Q: What surface of the target does this minibinder cover?

A: A largely hydrophobic patch on an Enterococcus abasic site processing protein, where several strands meet neighbouring helices and loops.

Q: Here is the target: MCGRYLFDLKTLELEKYYSQLQELGKTGEVFPSEKVLTIATTKNGQISLGLTNWGFTTDKNKSRIINARSETVTEKPLFADSFRRHRCVFPMTGFYEWDNAKNKLLFIPPTDEAIYVGGFYREHQGELESIILTTTPNEVVAPIHNRMPLIIKKADIRSWLKDEQFAIDYLKQSLDTALIVKKSMS

And the starting binder, our first baseline: MSEYSDEEARKILKKMLKIAEKNGGFDDIEEELLKRALKSLKHPSREFSLVLEILRALLKIAEQF

How are replacements in the binder judged?

A: All structures and binding outcomes here are computed predictions, not measurements.

Q: True or false: p.Arg46His + p.Ile61Val weakens binding.

A: False; predicted binding barely shifts, and the baseline stays. In binder helix 3, the smaller Val61 keeps isoleucine's contacts with target Leu14 and Leu49 and adds Leu12. Binder position 46 makes no lasting contact either way.

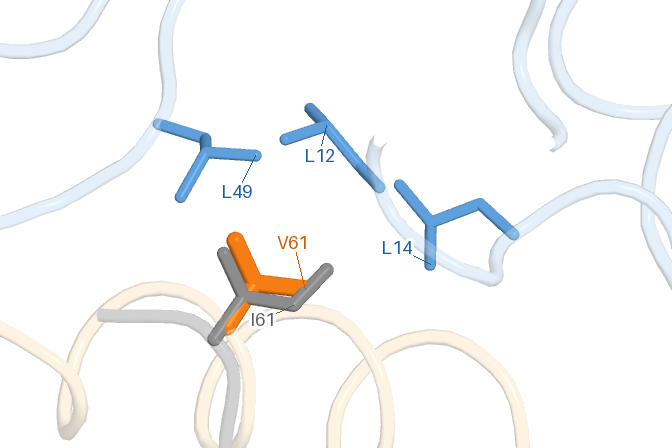
Position 61 with p.Ile61Val, the old side chain gray and the new one orange, beside target Leu12, Leu14 and Leu49 in blue. Only one of the repeated predictions is pictured each time, with dashes for its possible hydrogen bonds; some don't hold up in repeat predictions, and the text doesn't count them.

Q: What would you expect from p.Gly24Gln + p.Ile29Trp?

A: Probably much weaker binding. Ile29, in binder helix 2, rests against target Leu24 and Leu51, while binder Gly24 has no stable partner. The variant cannot be placed reliably, so crowding by tryptophan or lost loop flexibility is only a guess.

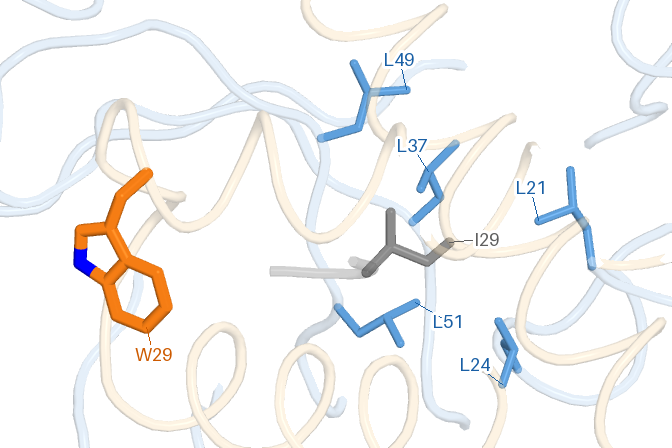
The p.Ile29Trp variant laid onto the earlier pose, with target Leu24, Leu49 and Leu51.

Q: Is binding worse or better with p.Asp28Asn + p.Ile54Thr?

A: Better, by prediction, and this becomes the baseline. In helix 2, Asn28 meets target Leu51 and hydrogen-bonds to its backbone, where aspartate had no lasting contact. Its amide can donate a hydrogen bond, which may explain this. In helix 3, Thr54 keeps target Tyr17 and Gln20 and adds Leu21, although binder Glu53 loses its bonds to target Lys16 and Tyr17. Neither replacement can be credited alone.

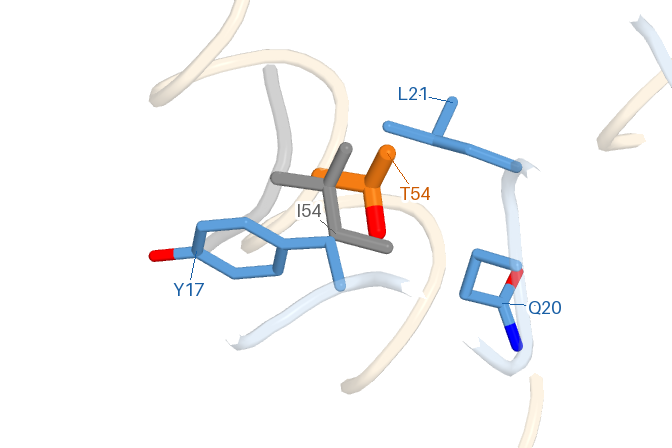
The p.Ile54Thr site with target Tyr17, Gln20 and Leu21.

Q: Would p.Pro44Lys + p.Arg46His make a stronger or weaker candidate?

A: Much weaker, the prediction suggests. Neither helix 3 position engages the target before or after, so the contacts offer no explanation.

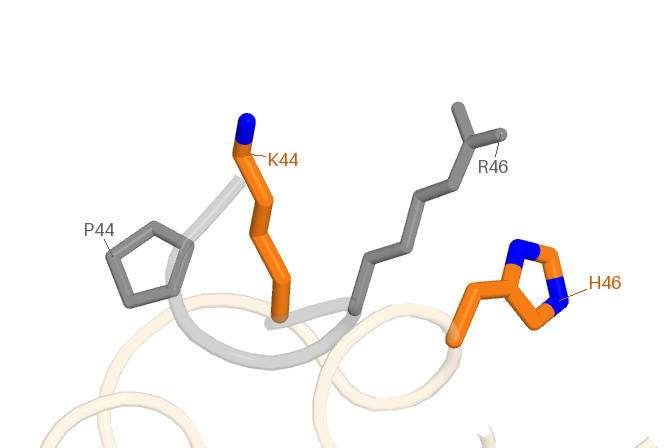
The p.Pro44Lys + p.Arg46His sites, with no target residue close enough to draw.

Q: Tell me plainly whether p.Gly25Asp + p.Pro44Lys + p.Ile61Val helps or harms.

A: It helps predicted binding, and all three enter the baseline. The binder's loop residue Gly25 only grazed target Leu128; Asp25 lies against target Thr42 and Lys43 and hydrogen-bonds to the Lys43 backbone. Val61 again adds target Leu12, while binder Lys44 has no regular partner. Anchoring the loop is a plausible cause, but this round does not isolate it.

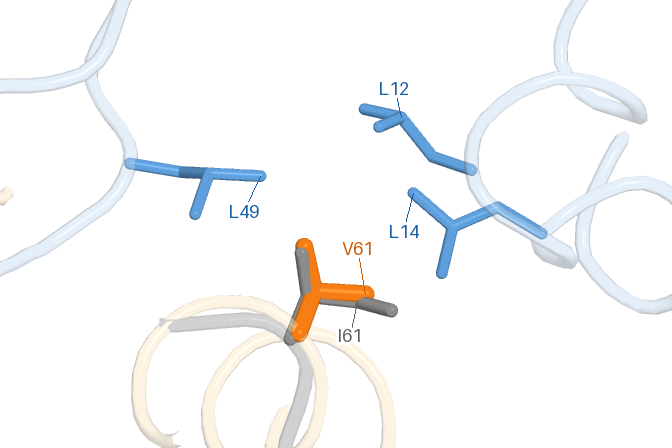
The p.Ile61Val site with target Leu12, Leu14 and Leu49.

Q: Say what p.Asp27His + p.Glu32Gln does to the interaction.

A: It loosens the modelled interaction greatly. In the binder loop, Asp27 sits against target Thr42, which histidine only brushes. In helix 2, Gln32 keeps glutamate's contact with target Leu24. Both replacements remove negative charge, which might matter, but the contact changes are small for such a loss.

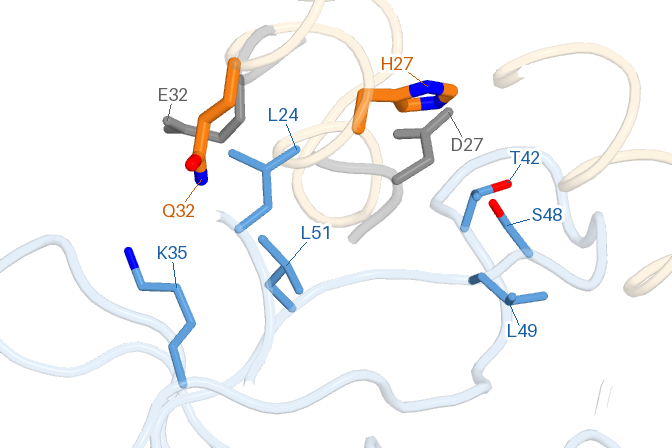
The p.Asp27His + p.Glu32Gln sites with target Leu24, Lys35 and Thr42.

Q: True or false: p.Arg36Tyr + p.Val51Trp + p.Thr54Tyr weakens binding.

A: True, it is predicted to be far weaker. In helix 2, Tyr36 keeps target Leu24 but loses arginine's salt bridge to Glu23. In helix 3, Trp51 leans more on target Gln20 and Tyr54 additionally reaches Leu24, while binder Leu33 and Glu32 lose those respective contacts. The large rings may be displacing helix 2.

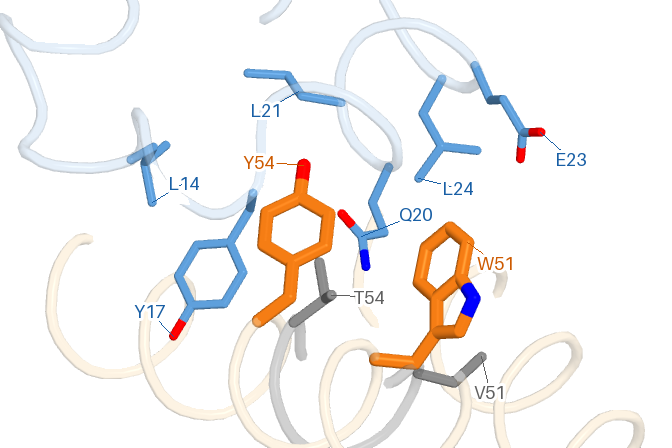
The p.Val51Trp + p.Thr54Tyr sites with target Tyr17, Gln20, Leu21 and Leu24.

Q: What should p.His43Tyr + p.Arg46His do to binding, if anything?

A: Probably weaken it, going by the prediction. Neither binder position, one in a loop and one in helix 3, holds a contact in either design, leaving the cause unclear.

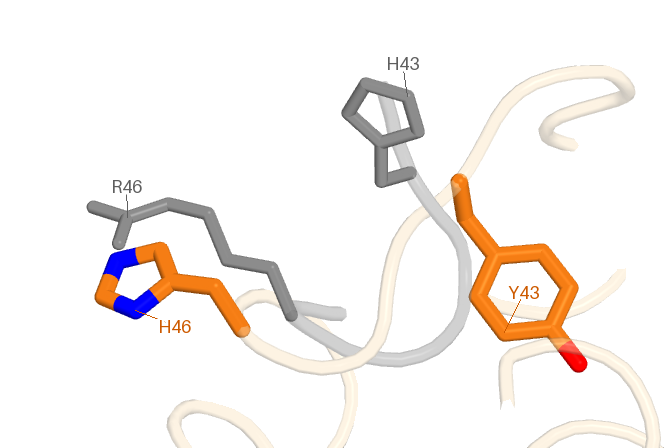
The p.His43Tyr + p.Arg46His sites, with no target residue near enough to show.

Q: Is binding worse or better with p.His43Tyr + p.Val51Asn + p.Leu58Ile?

A: Far worse, as computed. In the baseline's helix 3, Leu58 nestles against target Leu14 and Leu21, and Val51 skims Gln20. Asparagine suits helices poorly and isoleucine branches near the backbone, so either might disturb that face, but there is no dependable bound model to confirm it.

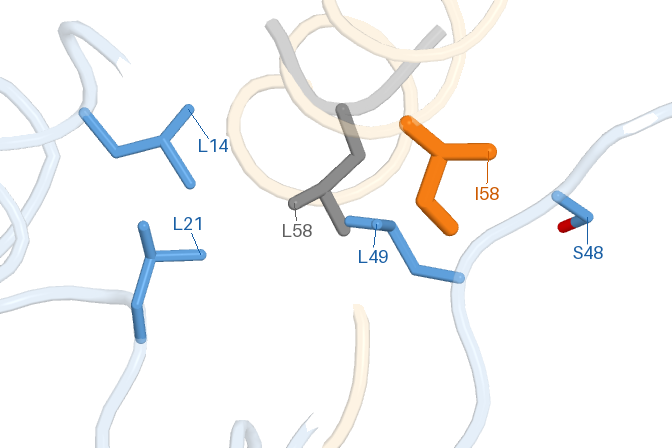
The p.Leu58Ile site with target Leu14, Leu21, Ser48 and Leu49.

Q: Would p.Asp27His + p.Ala62Gly be a stronger or weaker candidate?

A: Weaker, the model suggests. His27 retains target Thr42, but binder Asp25 loses both that residue and its hydrogen bond to target Lys43. Binder Ala62 lightly touches target Ile47, Ser48 and Leu49; glycine brushes only Ile47 and may also make helix 3 less stable.

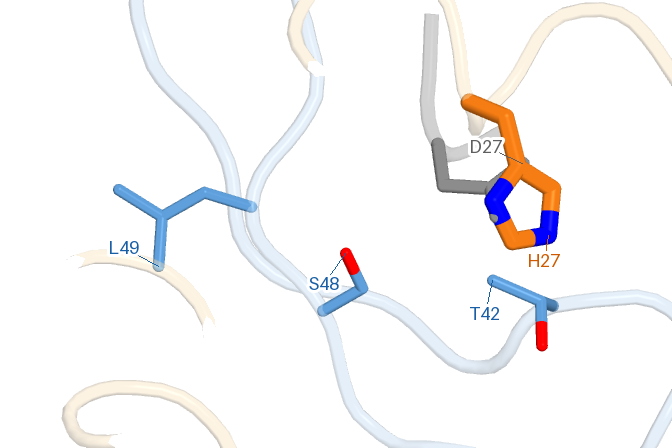
The p.Asp27His site with target Thr42, Ser48 and Leu49.

Q: Does p.Ile29Leu + p.Leu41Gly help or harm?

A: It harms predicted binding. Binder Ile29 now lies along target Leu49, Gly50 and Leu51, and leucine trades Gly50 for Leu24. Binder Asp25 and Asp27 lose target Thr42, and the hydrogen bond to Lys43 goes too. Binder loop position 41 has no stable contact, though glycine could act through the fold.

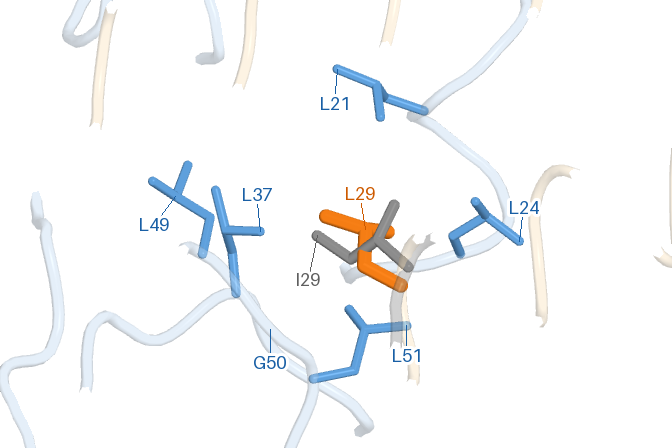
The p.Ile29Leu site with target Leu24, Leu49, Gly50 and Leu51.

Q: Say what p.Phe26Leu + p.Glu47Leu does to the interaction.

A: It sharply loosens the predicted interaction. The binder loop's Phe26 spans target Thr38 to Ala40, Ser48 to Gly50, and Tyr121. Leucine retains only Ala40 and Tyr121, suggesting that the site needs the broad ring. Binder Leu47, in helix 3, merely grazes target Gln20, and Arg36 loses its salt bridge.

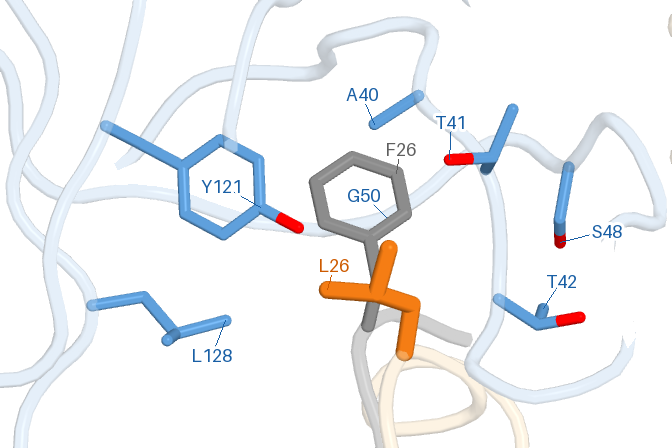
The p.Phe26Leu site with target Ala40, Ser48, Gly50 and Tyr121.

Q: True or false: p.Asp27His + p.His43Tyr + p.Ala62Gly weakens binding.

A: True, in the prediction. His27 still meets target Thr42, binder Tyr43 finds no partner and Gly62 stays marginal. The main losses lie elsewhere: binder Asp25, Ile29 and Glu32 slip off target Thr42, Leu49 and Leu24, respectively.

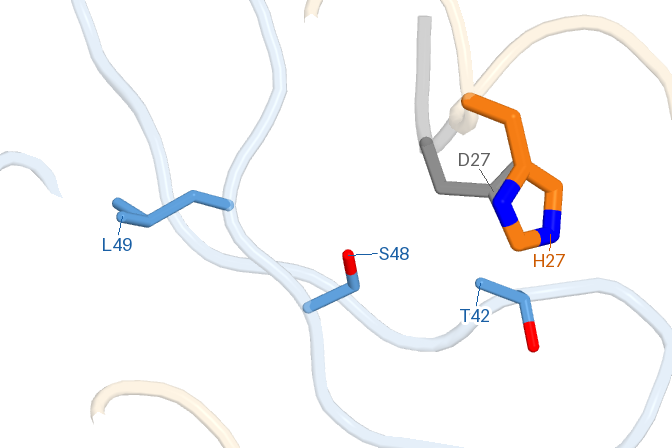
Target Thr42, Ser48 and Leu49 around p.Asp27His.

Q: What would you expect p.Ile29Met + p.Arg36Gln to do?

A: Probably nothing; predicted binding is about equal, and the baseline stays. Flexible Met29 covers the same target stretch as isoleucine, Leu49 to Leu51. Gln36 gives up target Glu23 and Leu24, salt bridge included, but hydrogen-bonds to the Gln20 backbone, which may compensate.

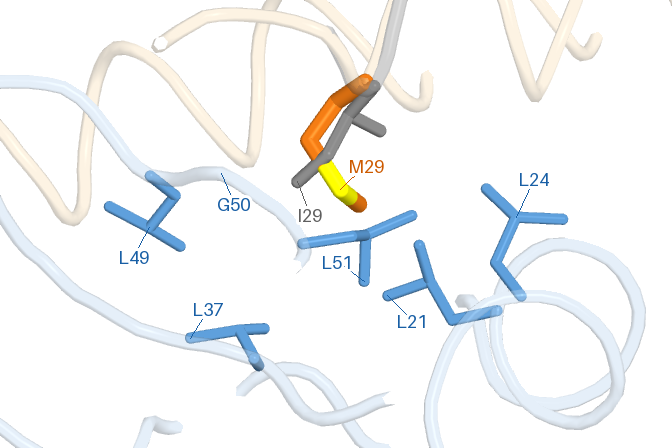
The p.Ile29Met site with target Leu49, Gly50 and Leu51.

Q: Is binding worse or better with p.Leu34Val + p.Thr54Glu?

A: Much worse, as modelled. Glu54 loses threonine's contact with target Tyr17 and puts a charge beside hydrophobic Leu21, probably at a cost. Binder Asp25 also leaves target Thr42 and Lys43 and ends up near the like-charged Glu123. Position 34, in binder helix 2, stays out of steady contact.

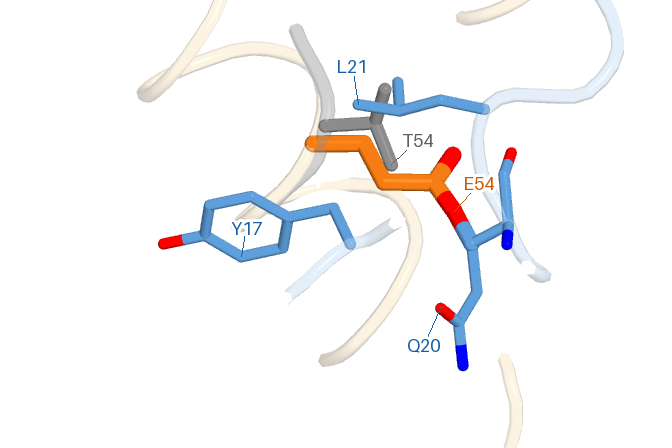
The p.Thr54Glu site with target Tyr17, Gln20 and Leu21.

Q: Would p.Glu30Ser + p.His43Tyr + p.Ala62Gly be a stronger or weaker candidate?

A: Weaker, by prediction. Binder positions 30 and 43 hold no contact, Gly62 loses alanine's light touch on target Leu49, and binder Phe26 and Glu32 lose target Ser48 and Leu24, respectively. Glycine may again be unsettling helix 3, though its effect is not separated out.

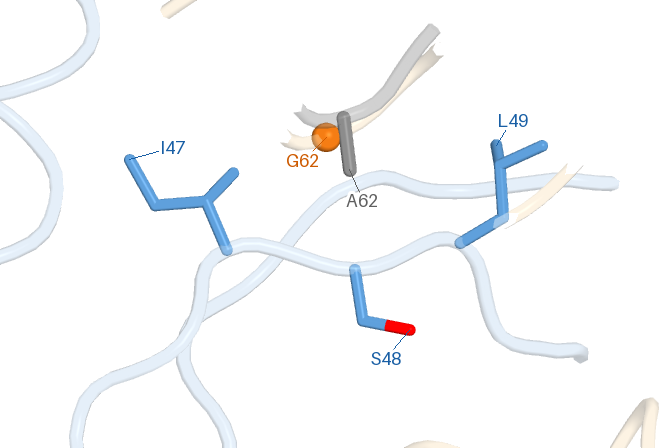
The p.Ala62Gly site with target Ile47, Ser48 and Leu49.

Q: Tell me plainly whether p.Phe26Ile + p.Asp27His helps or harms.

A: It harms predicted binding severely. Ile26 leaves phenylalanine's site and only skims target Leu128. His27 moves in against target Ile39, Ala40, Leu49 and Gly50, hydrogen-bonding to Thr38, while binder Asp25 loses its bond to target Lys43. The rearranged loop appears to be a poor substitute.

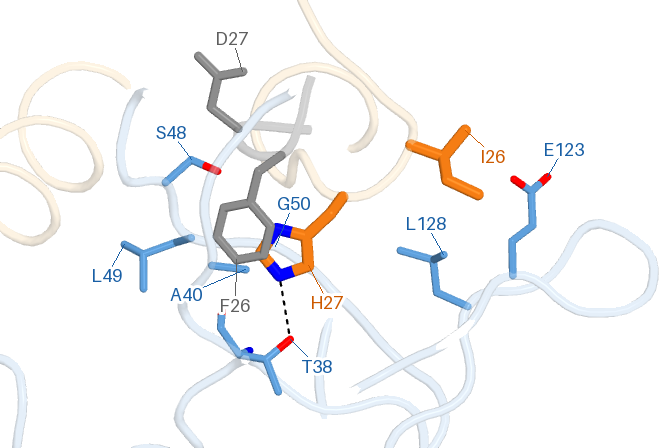
The p.Phe26Ile + p.Asp27His sites, the old binder laid onto the new pose, with target Thr38, Ala40, Gly50 and Leu128.

Q: Which design comes out best?

A: The one carrying p.Gly25Asp + p.Asp28Asn + p.Pro44Lys + p.Ile54Thr + p.Ile61Val. It is predicted to bind far better than the start, with a confidently modelled interface.

Its sequence is: MSEYSDEEARKILKKMLKIAEKNGDFDNIEEELLKRALKSLKHKSREFSLVLETLRALLKVAEQF

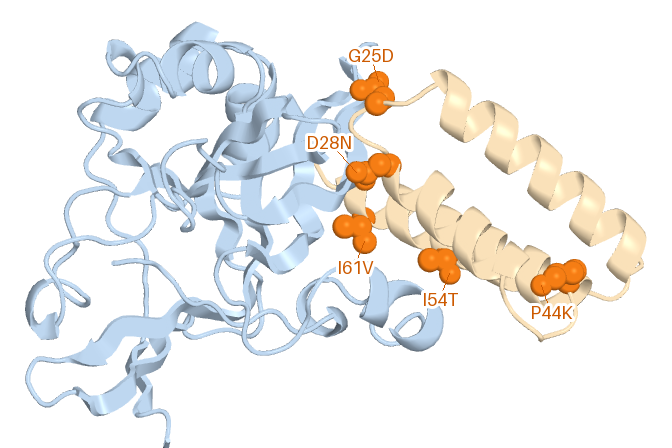
The whole final complex, target pale blue and binder pale orange, with side chains that differ from the start as orange spheres.

Q: What does this target want from a binder?

A: Along the target's strands, the predictions favor phenylalanine at binder position 26, flanked by aspartates at 25 and 27, then a backbone-bonding asparagine at 28 and a hydrophobic isoleucine or methionine at 29. Facing the target helix around Gln20, they favor a hydrogen-bond donor at 36, arginine or glutamine, and a small, uncharged threonine at 54. Binder Leu58 and Val61 cover target leucines, and Phe65, never varied, sits among target Ile39, Ile47 and Tyr116.

They disfavor designs with an aliphatic residue at 26, histidine at 27, large rings at 29, 51 or 54, glutamate at 54, tyrosine at 43 or glycine at 62. Since every replacement comes with others, these preferences remain inferences.